# Mutating a nanobody against an ArsR-type helix-turn-helix domain

The target is an HTH ArsR-type domain-containing protein from a Candidatus Lokiarchaeota archaeon, possibly just one domain of it. The site covers a set of strands, neighbouring loops and parts of the flanking helices.

Target sequence: MADVPDDYDKFKIIFMNSMILLILNEIFKNETITVSNIGETLDIYPGTILYHLNKLKELNLVRSTKNKAGKKIFLVNIELLKIYNNFFKEPDFSKLLQGI

Starting nanobody: QVQLVESGGGPVEAGGSLRLSCAASGRTSSISSLAWFRQAPGKEREFLSVLRWSSDRTSIADSVKGRFTMSRDPAKITVYLQMNGLKPEDTAVYYCAASNWYSGDLSGPALVVDDWGQGTQVTVSS

The two are predicted to dock like this:
Amino acid sequence: MADVPDDYDKFKIIFMNSMILLILNEIFKNETITVSNIGETLDIYPGTILYHLNKLKELNLVRSTKNKAGKKIFLVNIELLKIYNNFFKEPDFSKLLQGI
Amino acid sequence: QVQLVESGGGPVEAGGSLRLSCAASGRTSSISSLAWFRQAPGKEREFLSVLRWSSDRTSIADSVKGRFTMSRDPAKITVYLQMNGLKPEDTAVYYCAASNWYSGDLSGPALVVDDWGQGTQVTVSS
């Protein structure tokens, strides 16, 4: 049996939301991306995207930084994502993880 | 949680070559990329190269492009820095670094280091 992650209840609520899979996929596909661009691609209001990104940042799954050109980029914690994909069955991040 | 051990440093004559190795152990399944940095006395730590473990893709700093190359051993969690045409200004402590963070931008500024090795000294004499 896999160990229960710290903050299990917080992660469960967040990871049961399939929108997280869509947002992370857009981050992996693009070297630089804005909240507005994610919203345009997914046809979702930018405020909703920002809400989910802030939750992912609180969980240390996502962080942001600037590249050499000063453009914002997002980083994803692969170890944590793999742990939660193995522990939570939905959404299934396996295809996303294969591409990286 | 990842232990990194560098080796292969030492004294070398100008124009010579060295191959540095970095062996990773511990929670190595968390590694997204491995990288080389160096730090000369009185200077800031300088990014040299990064390798994305899943794809073998590498990026190398312009300052050493054409002289340094990075590679890995596919049979174990080990990366190498091949340094050719060494110059006295290459004298530095060379560090291996590991990152758990995936970025589509494979560059020095995009690299978030989670673990550092102890470093290995390279001294290039004239």
């Amino acid at each position: 049996m896999a160990d229960v992650p710290d903050d299990y209840d917080k992660f469960k609520i967040i990871f049961m939301n399939s929108m997280i899979l869509l947002i992370l996929n857009e981050i992996f596909k693009n070297e630089t991306i804005t909240v507005s661009n994610i919203g345009e691609t997914l046809d979702i209001y930018p405020g909703t995207i920002l809400y989910h990104l802030n939750k992912l940042k609180e969980l240390n799954l996502v962080r942001s930084t600037k590249n050499k050109a000063g453009k914002k980029i997002f980083l994803v914690n692969i170890e944590l994502l793999k742990i939660y994909n193995n522990f939570f069955k939905e959404p299934d991040f396996s295809k996303l993880l294969q591409g990286i | 949680q990842v232990q990194l051990v560098e080796s292969g440093g030492g004294p070398v004559e100008a124009g010579g070559s060295l191959r540095l190795s970095c062996a990773a152990s511990g929670r190595t399944s968390s590694i997204s990329s491995l990288a080389w940095f160096r730090q000369a006395p009185g200077k800031e730590r300088e990014f040299l190269s990064v390798l994305r473990w899943s794809s073998d893709r590498t990026s190398i700093a312009d300052s050493v492009k054409g002289r340094f190359t990075m590679s890995r051993d596919p049979a174990k969690i080990t990366v190498y820095l091949q340094m050719n045409g060494l110059k006295p200004e290459d004298t530095a402590v060379y560090y291996c670094a590991a990152s758990n963070w995936y970025s589509g931008d494979l560059s020095g500024p995009a690299l978030v280091v989670d673990d550092w090795g102890q470093g290995t000294q390279v001294t290039v004499s004239s």

Both chains are numbered sequentially, with no antibody numbering scheme. All structures and outcomes here are computed predictions, and none is a measurement.

Initially, the binder's CDR3 lies along the target's strands, CDR1 meets the helix carrying target E79, and CDR2 reaches target I100. Each variant is built on, and compared with, the best design so far, called the reference. Mutations always refer to the binder.

## Contacts from CDR1, CDR2 and CDR3

The first variant, with S29W, S30H, S103E and V112M, is predicted to destabilize the complex strongly. In the reference, binder S29 and S30 lie by target K82 and E79, while binder S103 and V112 rest against target L75 and R63. All the replacements are larger, so crowding is plausible, but the variant has no reliable placement to inspect.

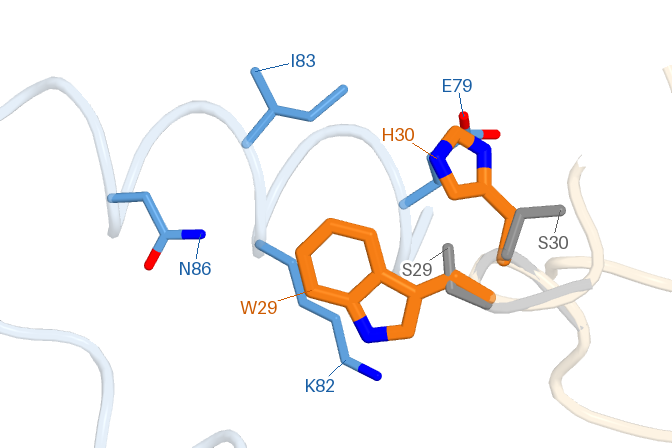
S29W and S30H are overlaid on the earlier pose near target E79, K82, I83 and N86, with old side chains gray, new ones orange and target residues blue. Each close-up shows one of several predicted models, with close polar atoms joined by dashes; some don't hold up in repeat predictions, and the text doesn't count them.

S54D with W101F also gives a large predicted destabilization, and the binding geometry becomes uncertain. Binder S54 normally hydrogen-bonds to the backbone of target I100, and binder W101 spreads across target N60, L61, V62, R63, L75, V76 and N77. Phenylalanine may cover too little of that patch, though the aspartate could share the blame.

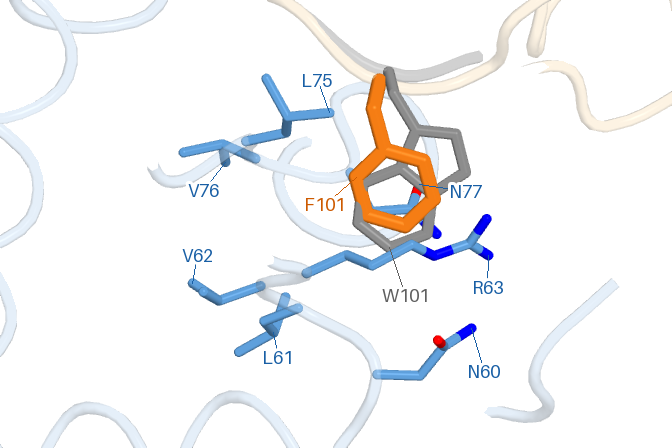
W101F is shown with target N60 to R63 and L75 to N77.

Combining S30G, S103M, G104L and V112A is predicted to destabilize the complex severely. The changes trim side chains touching target E79 and R63 and add bulk near target L75 and E31. With no convincing docked structure, these effects cannot be separated.

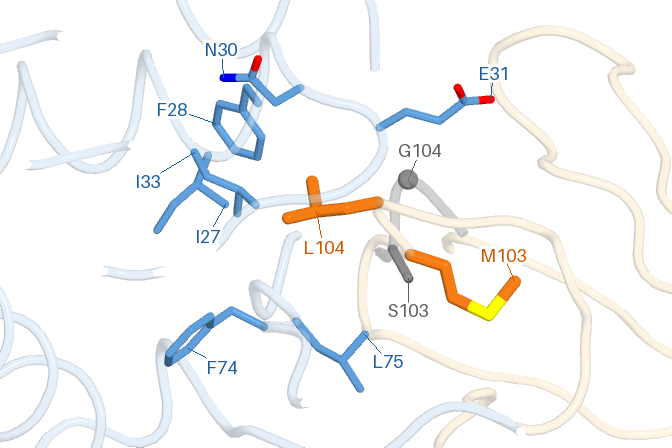
G104L and S103M appear among target I27, F28, N30, E31, I33, F74 and L75.

## The target's K29 to E31 turn and the strand surface

G104R is predicted to stabilize the complex and becomes the reference. Glycine only grazes target E31, whereas arginine lies along target K29, N30 and E31 and hydrogen-bonds to the K29 backbone. Binder V112 also gains contact with target L75. A long, positive hydrogen-bond donor probably suits a turn offering a backbone carbonyl and a nearby acid.

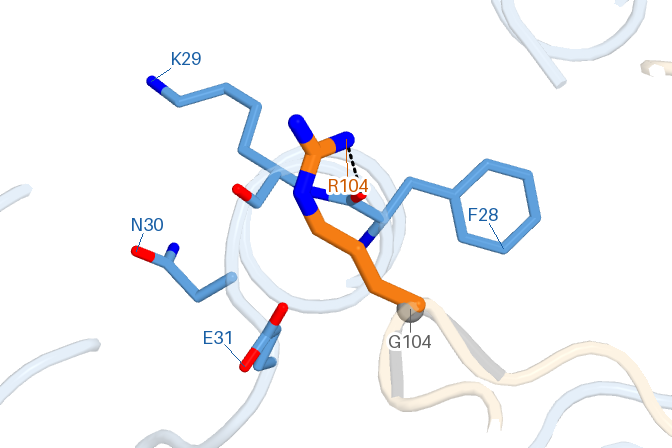
G104R is shown beside target F28, K29, N30 and E31.

W101D alone is predicted to destabilize the complex sharply, leaving no dependable pose. It swaps the broad ring covering target N60 to R63 and L75 to N77 for a short acid. Even with target R63 nearby, a negative charge appears to be no substitute for that surface.

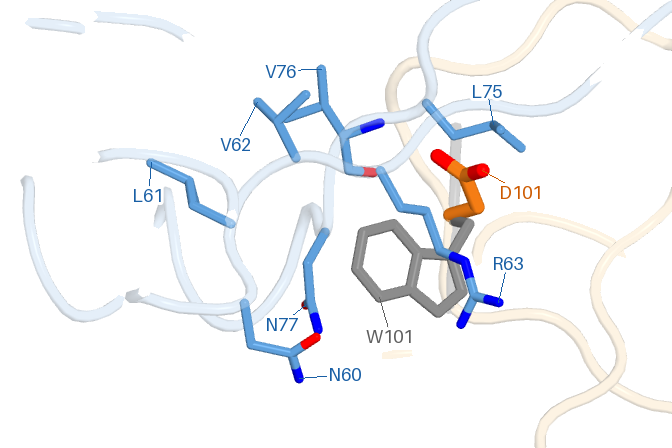
W101D is overlaid on the earlier pose with target N60 to R63 and L75 to N77.

For W101F, S103G, R104F and A110G together, the prediction is again strong destabilization without a settled placement. The set shrinks the tryptophan, removes the side chain that bonds to target K29, and strips small side chains near target L75. The added glycines might also loosen CDR3.

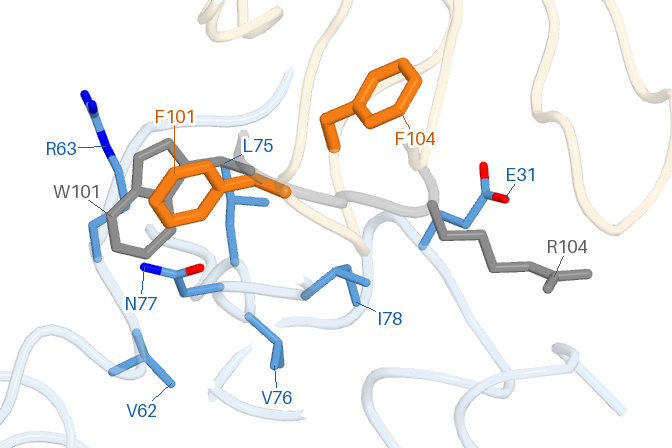
W101F and R104F are drawn with target E31, V62, R63 and L75 to I78.

## Along the strands, around target R63, K68 and L75

V112F is predicted to stabilize the complex and is carried forward. Valine touches target R63 and L75, while phenylalanine keeps only R63. Elsewhere, binder N100 gains a hydrogen bond and close contact with target E79. An aromatic ring can pair well with arginine, so the benefit may come from that pairing or from the adjustment at E79.

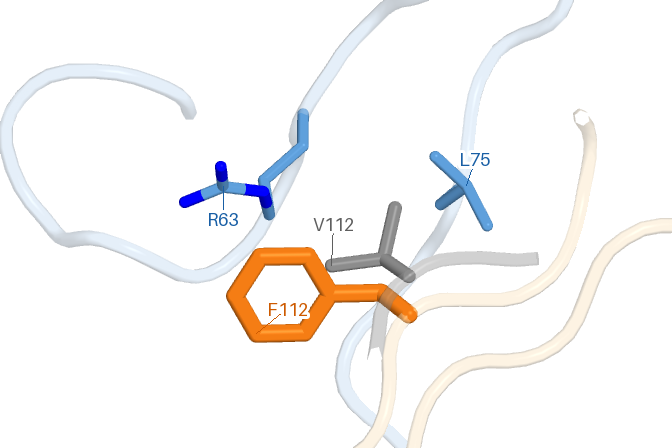
V112F is shown with target R63 and L75.

Adding S29D and P109E brings a predicted stabilization, and both enter the reference. Binder position 29 keeps a backbone hydrogen bond to target K82. At binder position 109, glutamate settles against target N67 and K68, which proline only skims, although binder S54 loses its bond to target I100. Both new acids lie near target lysines, suggesting favorable electrostatics, but neither is tested alone.

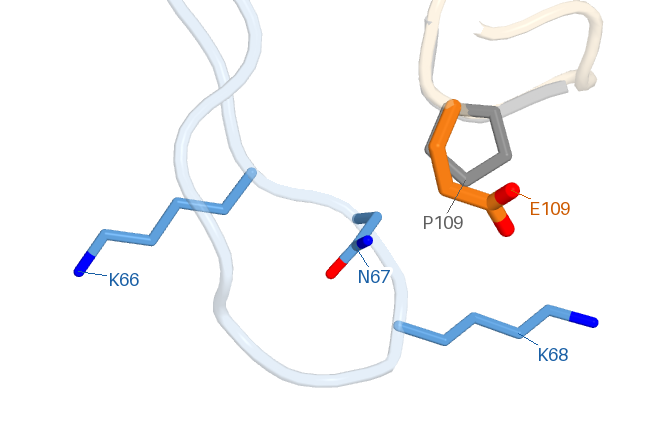
P109E is drawn next to target K66, N67 and K68.

E109K with A110P is predicted to destabilize the complex greatly, and no trustworthy pose emerges. The lysine reverses the charge beside target K68, and the proline constrains the backbone where alanine rests on target I73. Either could be responsible.

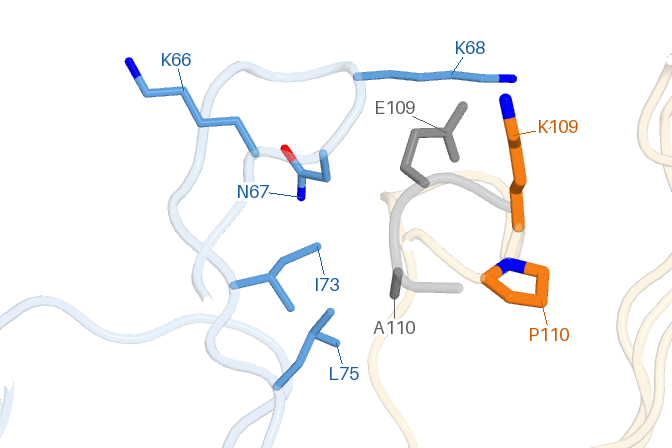
E109K and A110P are overlaid on the earlier pose near target K66, N67, K68, I73 and L75.

S103K by itself causes a large predicted destabilization, with the nanobody's position left unresolved. The serine sits lightly against target E31, I73, F74 and L75. Such light contact need not mean spare room, and a long, charged side chain probably fits poorly here.

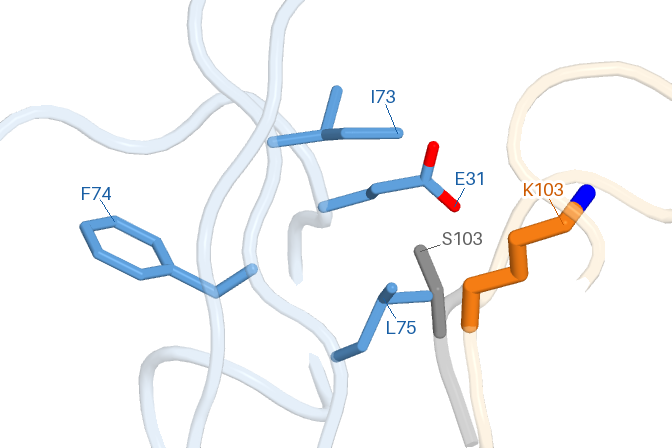
S103K is shown among target E31, I73, F74 and L75.

## Around target F28, E79 and I100

Y102D is predicted to destabilize the complex strongly. The backbone hydrogen bond to target V76 survives, but the tyrosine's contacts with target F28 and I100 give way to an aspartate against target I78. Binder R104 also loses its snug fit along target K29 to E31. New hydrogen bonds from binder R104 and D105 apparently cannot offset replacing a ring with a charge in a hydrophobic patch.

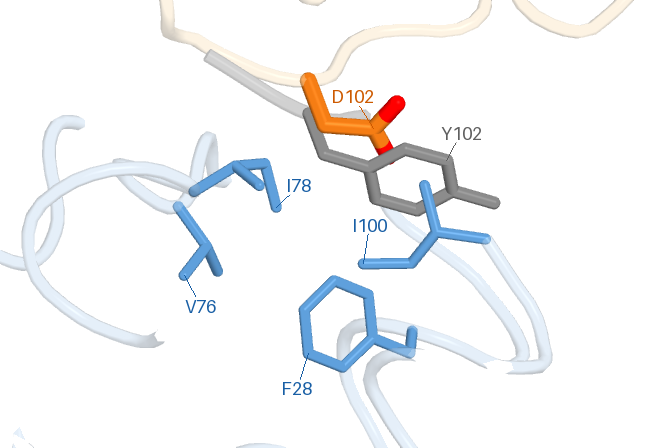
Y102D is drawn with target F28, V76, I78 and I100.

The combination D29A, S30R, S54H and D105N is predicted to be heavily destabilizing. Binder position 29 lets go of target K82, and binder N100 loses its side-chain contacts with target E79. The new arginine still touches target E79, the histidine meets target I100, and the asparagine stays against target E31 and I73 without the aspartate's repulsion from E31. Binder E109 even gains a bond to the target K68 backbone. The losses along the target's helix may outweigh all this.

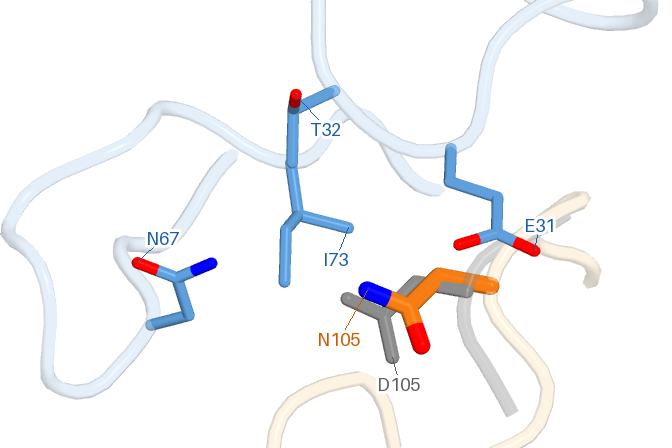
D105N is shown with target E31, T32, N67 and I73.

R104V is predicted to destabilize the complex, though less drastically. Valine touches target F28, N30 and E31 but cannot make arginine's hydrogen bond to the target K29 backbone. Binder S103 gains a bond to the target F74 backbone, while binder A110 leaves target I73. This supports the inference that position 104 benefits from a long, positive donor.

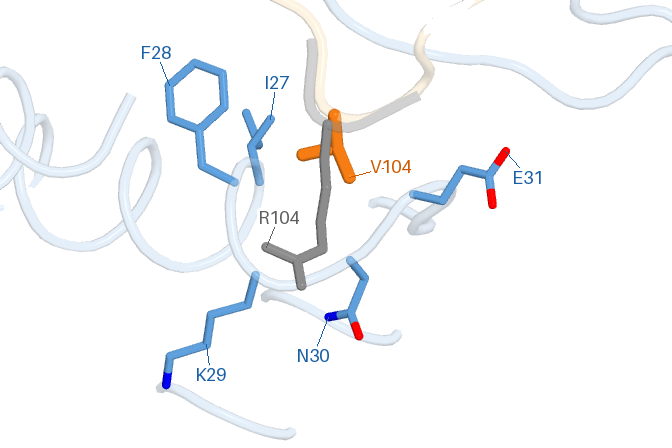
R104V appears beside target I27 to E31.

D56G leaves predicted stability essentially unchanged and is not kept. Neither residue at this CDR2 position makes lasting contact with the target.

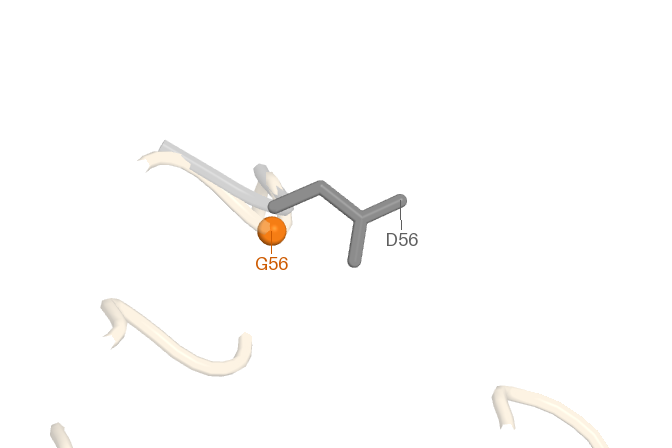
D56G is shown with no target residue close enough to draw.

Together, N100M and Y102T are predicted to destabilize the complex substantially. The nanobody shifts, and methionine meets target N77 in place of asparagine's bonds to target I78 and E79. Threonine keeps the backbone bond to target V76 and touches I78, but gives up target F28 and I100. CDR1 loses its hold on target E79 and K82, and new bonds from binder S103 and R104 to target E31 and F28 do not appear to compensate.

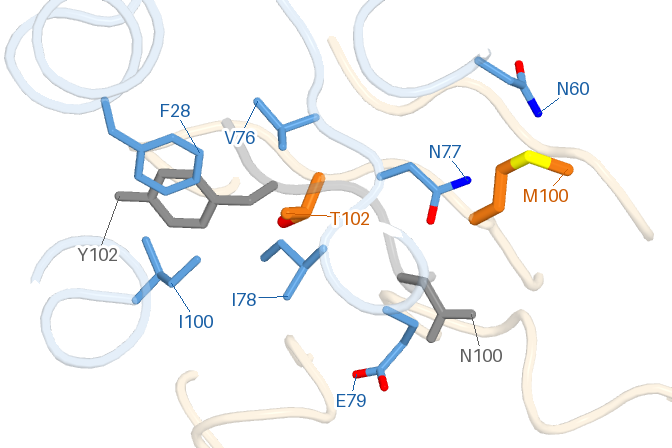
Y102T and N100M are drawn with target F28, N60, V76 to E79 and I100.

S54N is about neutral for predicted stability, so the reference keeps serine. Asparagine turns a glancing contact with target G99 and I100 into closer contact with I100 and a hydrogen bond to its backbone. An extra bond at the target's chain end evidently need not help.

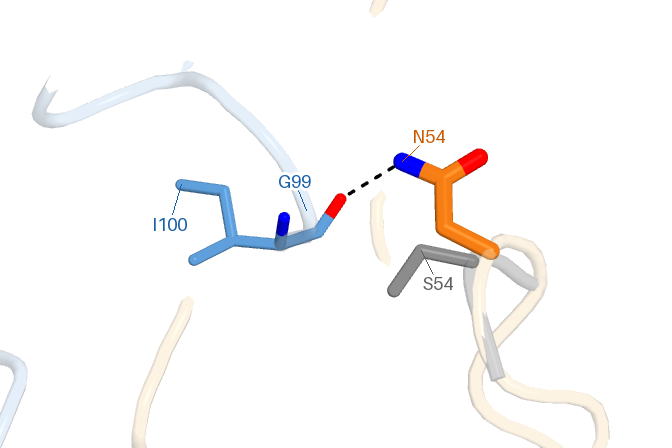
S54N is shown next to target G99 and I100.

## The target I78 patch and the center of CDR3

The variant carrying S32M, S33N, N100V and R104K is predicted to stabilize the complex and becomes the reference. Methionine reaches target I78 and I100 from a position with no steady contact before, while binder position 33 stays off the target. Valine retains the backbone bond to target I78 and touches E79 without hydrogen-bonding to it, and lysine preserves the bond to the target K29 backbone. Binder S54 regains its bond to target I100, but binder R27 loses its salt bridge with target E79. The added hydrophobic contact is a plausible contributor, though no mutation is isolated.

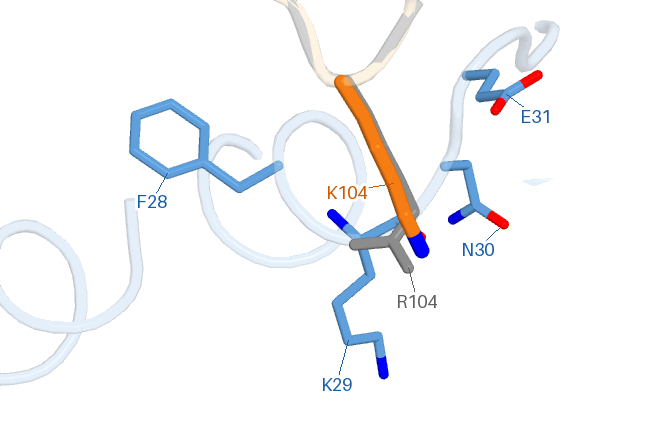
R104K is drawn with target F28, K29, N30 and E31.

W101L plus K104E is predicted to destabilize the complex severely, with no credible pose. Leucine offers less surface to the strand patch than tryptophan. Glutamate cannot donate a side-chain hydrogen bond to target K29 and would bring negative charge near target E31.

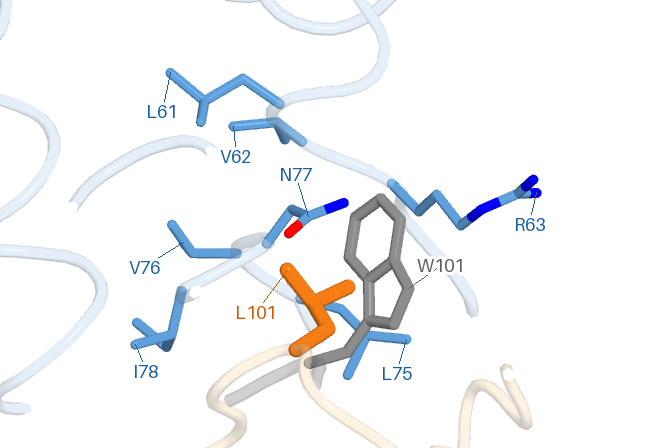
W101L is overlaid on the earlier pose with target L61 to R63 and L75 to I78.

With S54K, Y102F, S103R and D105S, the prediction is a large destabilization and an uncertain placement. These mutations replace the serine bonded to target I100, remove the hydroxyl from the ring against target F28, and shorten the residue against target E31 and I73. Arginine at binder position 103 may fit as poorly as lysine does, so the result says little about phenylalanine at 102.

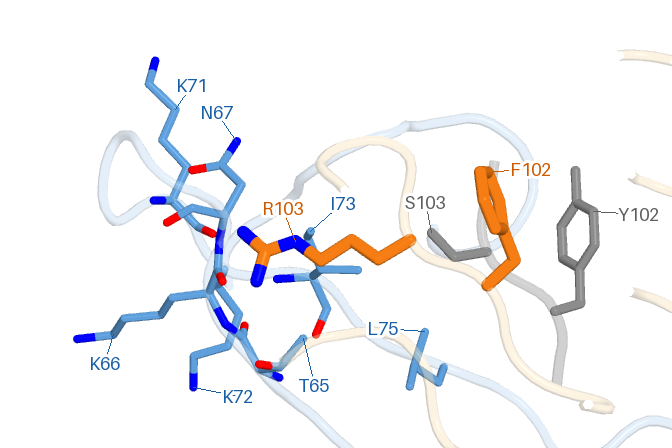
Y102F and S103R are overlaid on the earlier pose near target T65 to N67, K71 to I73 and L75.

## What this target wants from a binder

The best design carries S29D, S32M, S33N, N100V, G104K, P109E and V112F. It has a confidently modelled interface and is predicted to form a much more stable complex than the starting nanobody.

Final nanobody: QVQLVESGGGPVEAGGSLRLSCAASGRTDSIMNLAWFRQAPGKEREFLSVLRWSSDRTSIADSVKGRFTMSRDPAKITVYLQMNGLKPEDTAVYYCAASVWYSKDLSGEALFVDDWGQGTQVTVSS

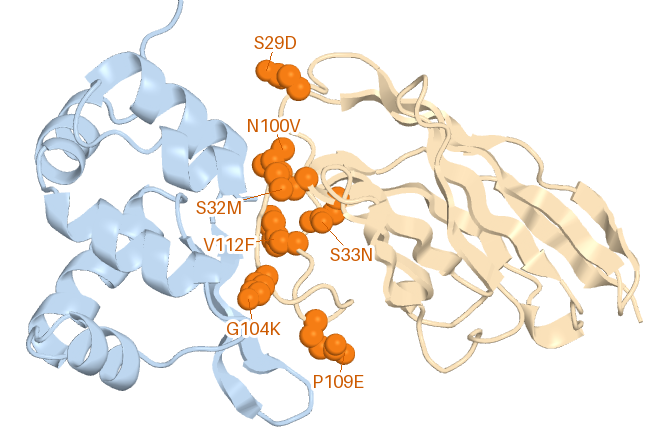
The whole final complex has the target in pale blue, the binder in pale orange and side chains that differ from the start as orange spheres.

The predictions favor an interface centered on CDR3. Binder W101 supplies a broad ring across the strands, and binder Y102 fills the hydrophobic patch of target F28, I78 and I100. Backbone hydrogen bonds from binder positions 100 and 102 to target I78 and V76 hold this segment in register. Position 103 does best as a small serine, and 104 as arginine or lysine reaching the target K29 backbone.

Around that core, the predictions favor phenylalanine at binder position 112 against target R63. Acids at binder positions 29 and 109 near target lysines, and methionine at 32 against target I78 and I100, are also favored, but only as parts of combinations. The single changes tried in CDR2 make little difference.

The predictions argue against acids at binder positions 101 and 102, lysine at 103, and a short hydrophobic residue in place of the donor at 104. Every variant that replaces W101, Y102 or S103 is predicted to be much less stable, although most of them carry other mutations too.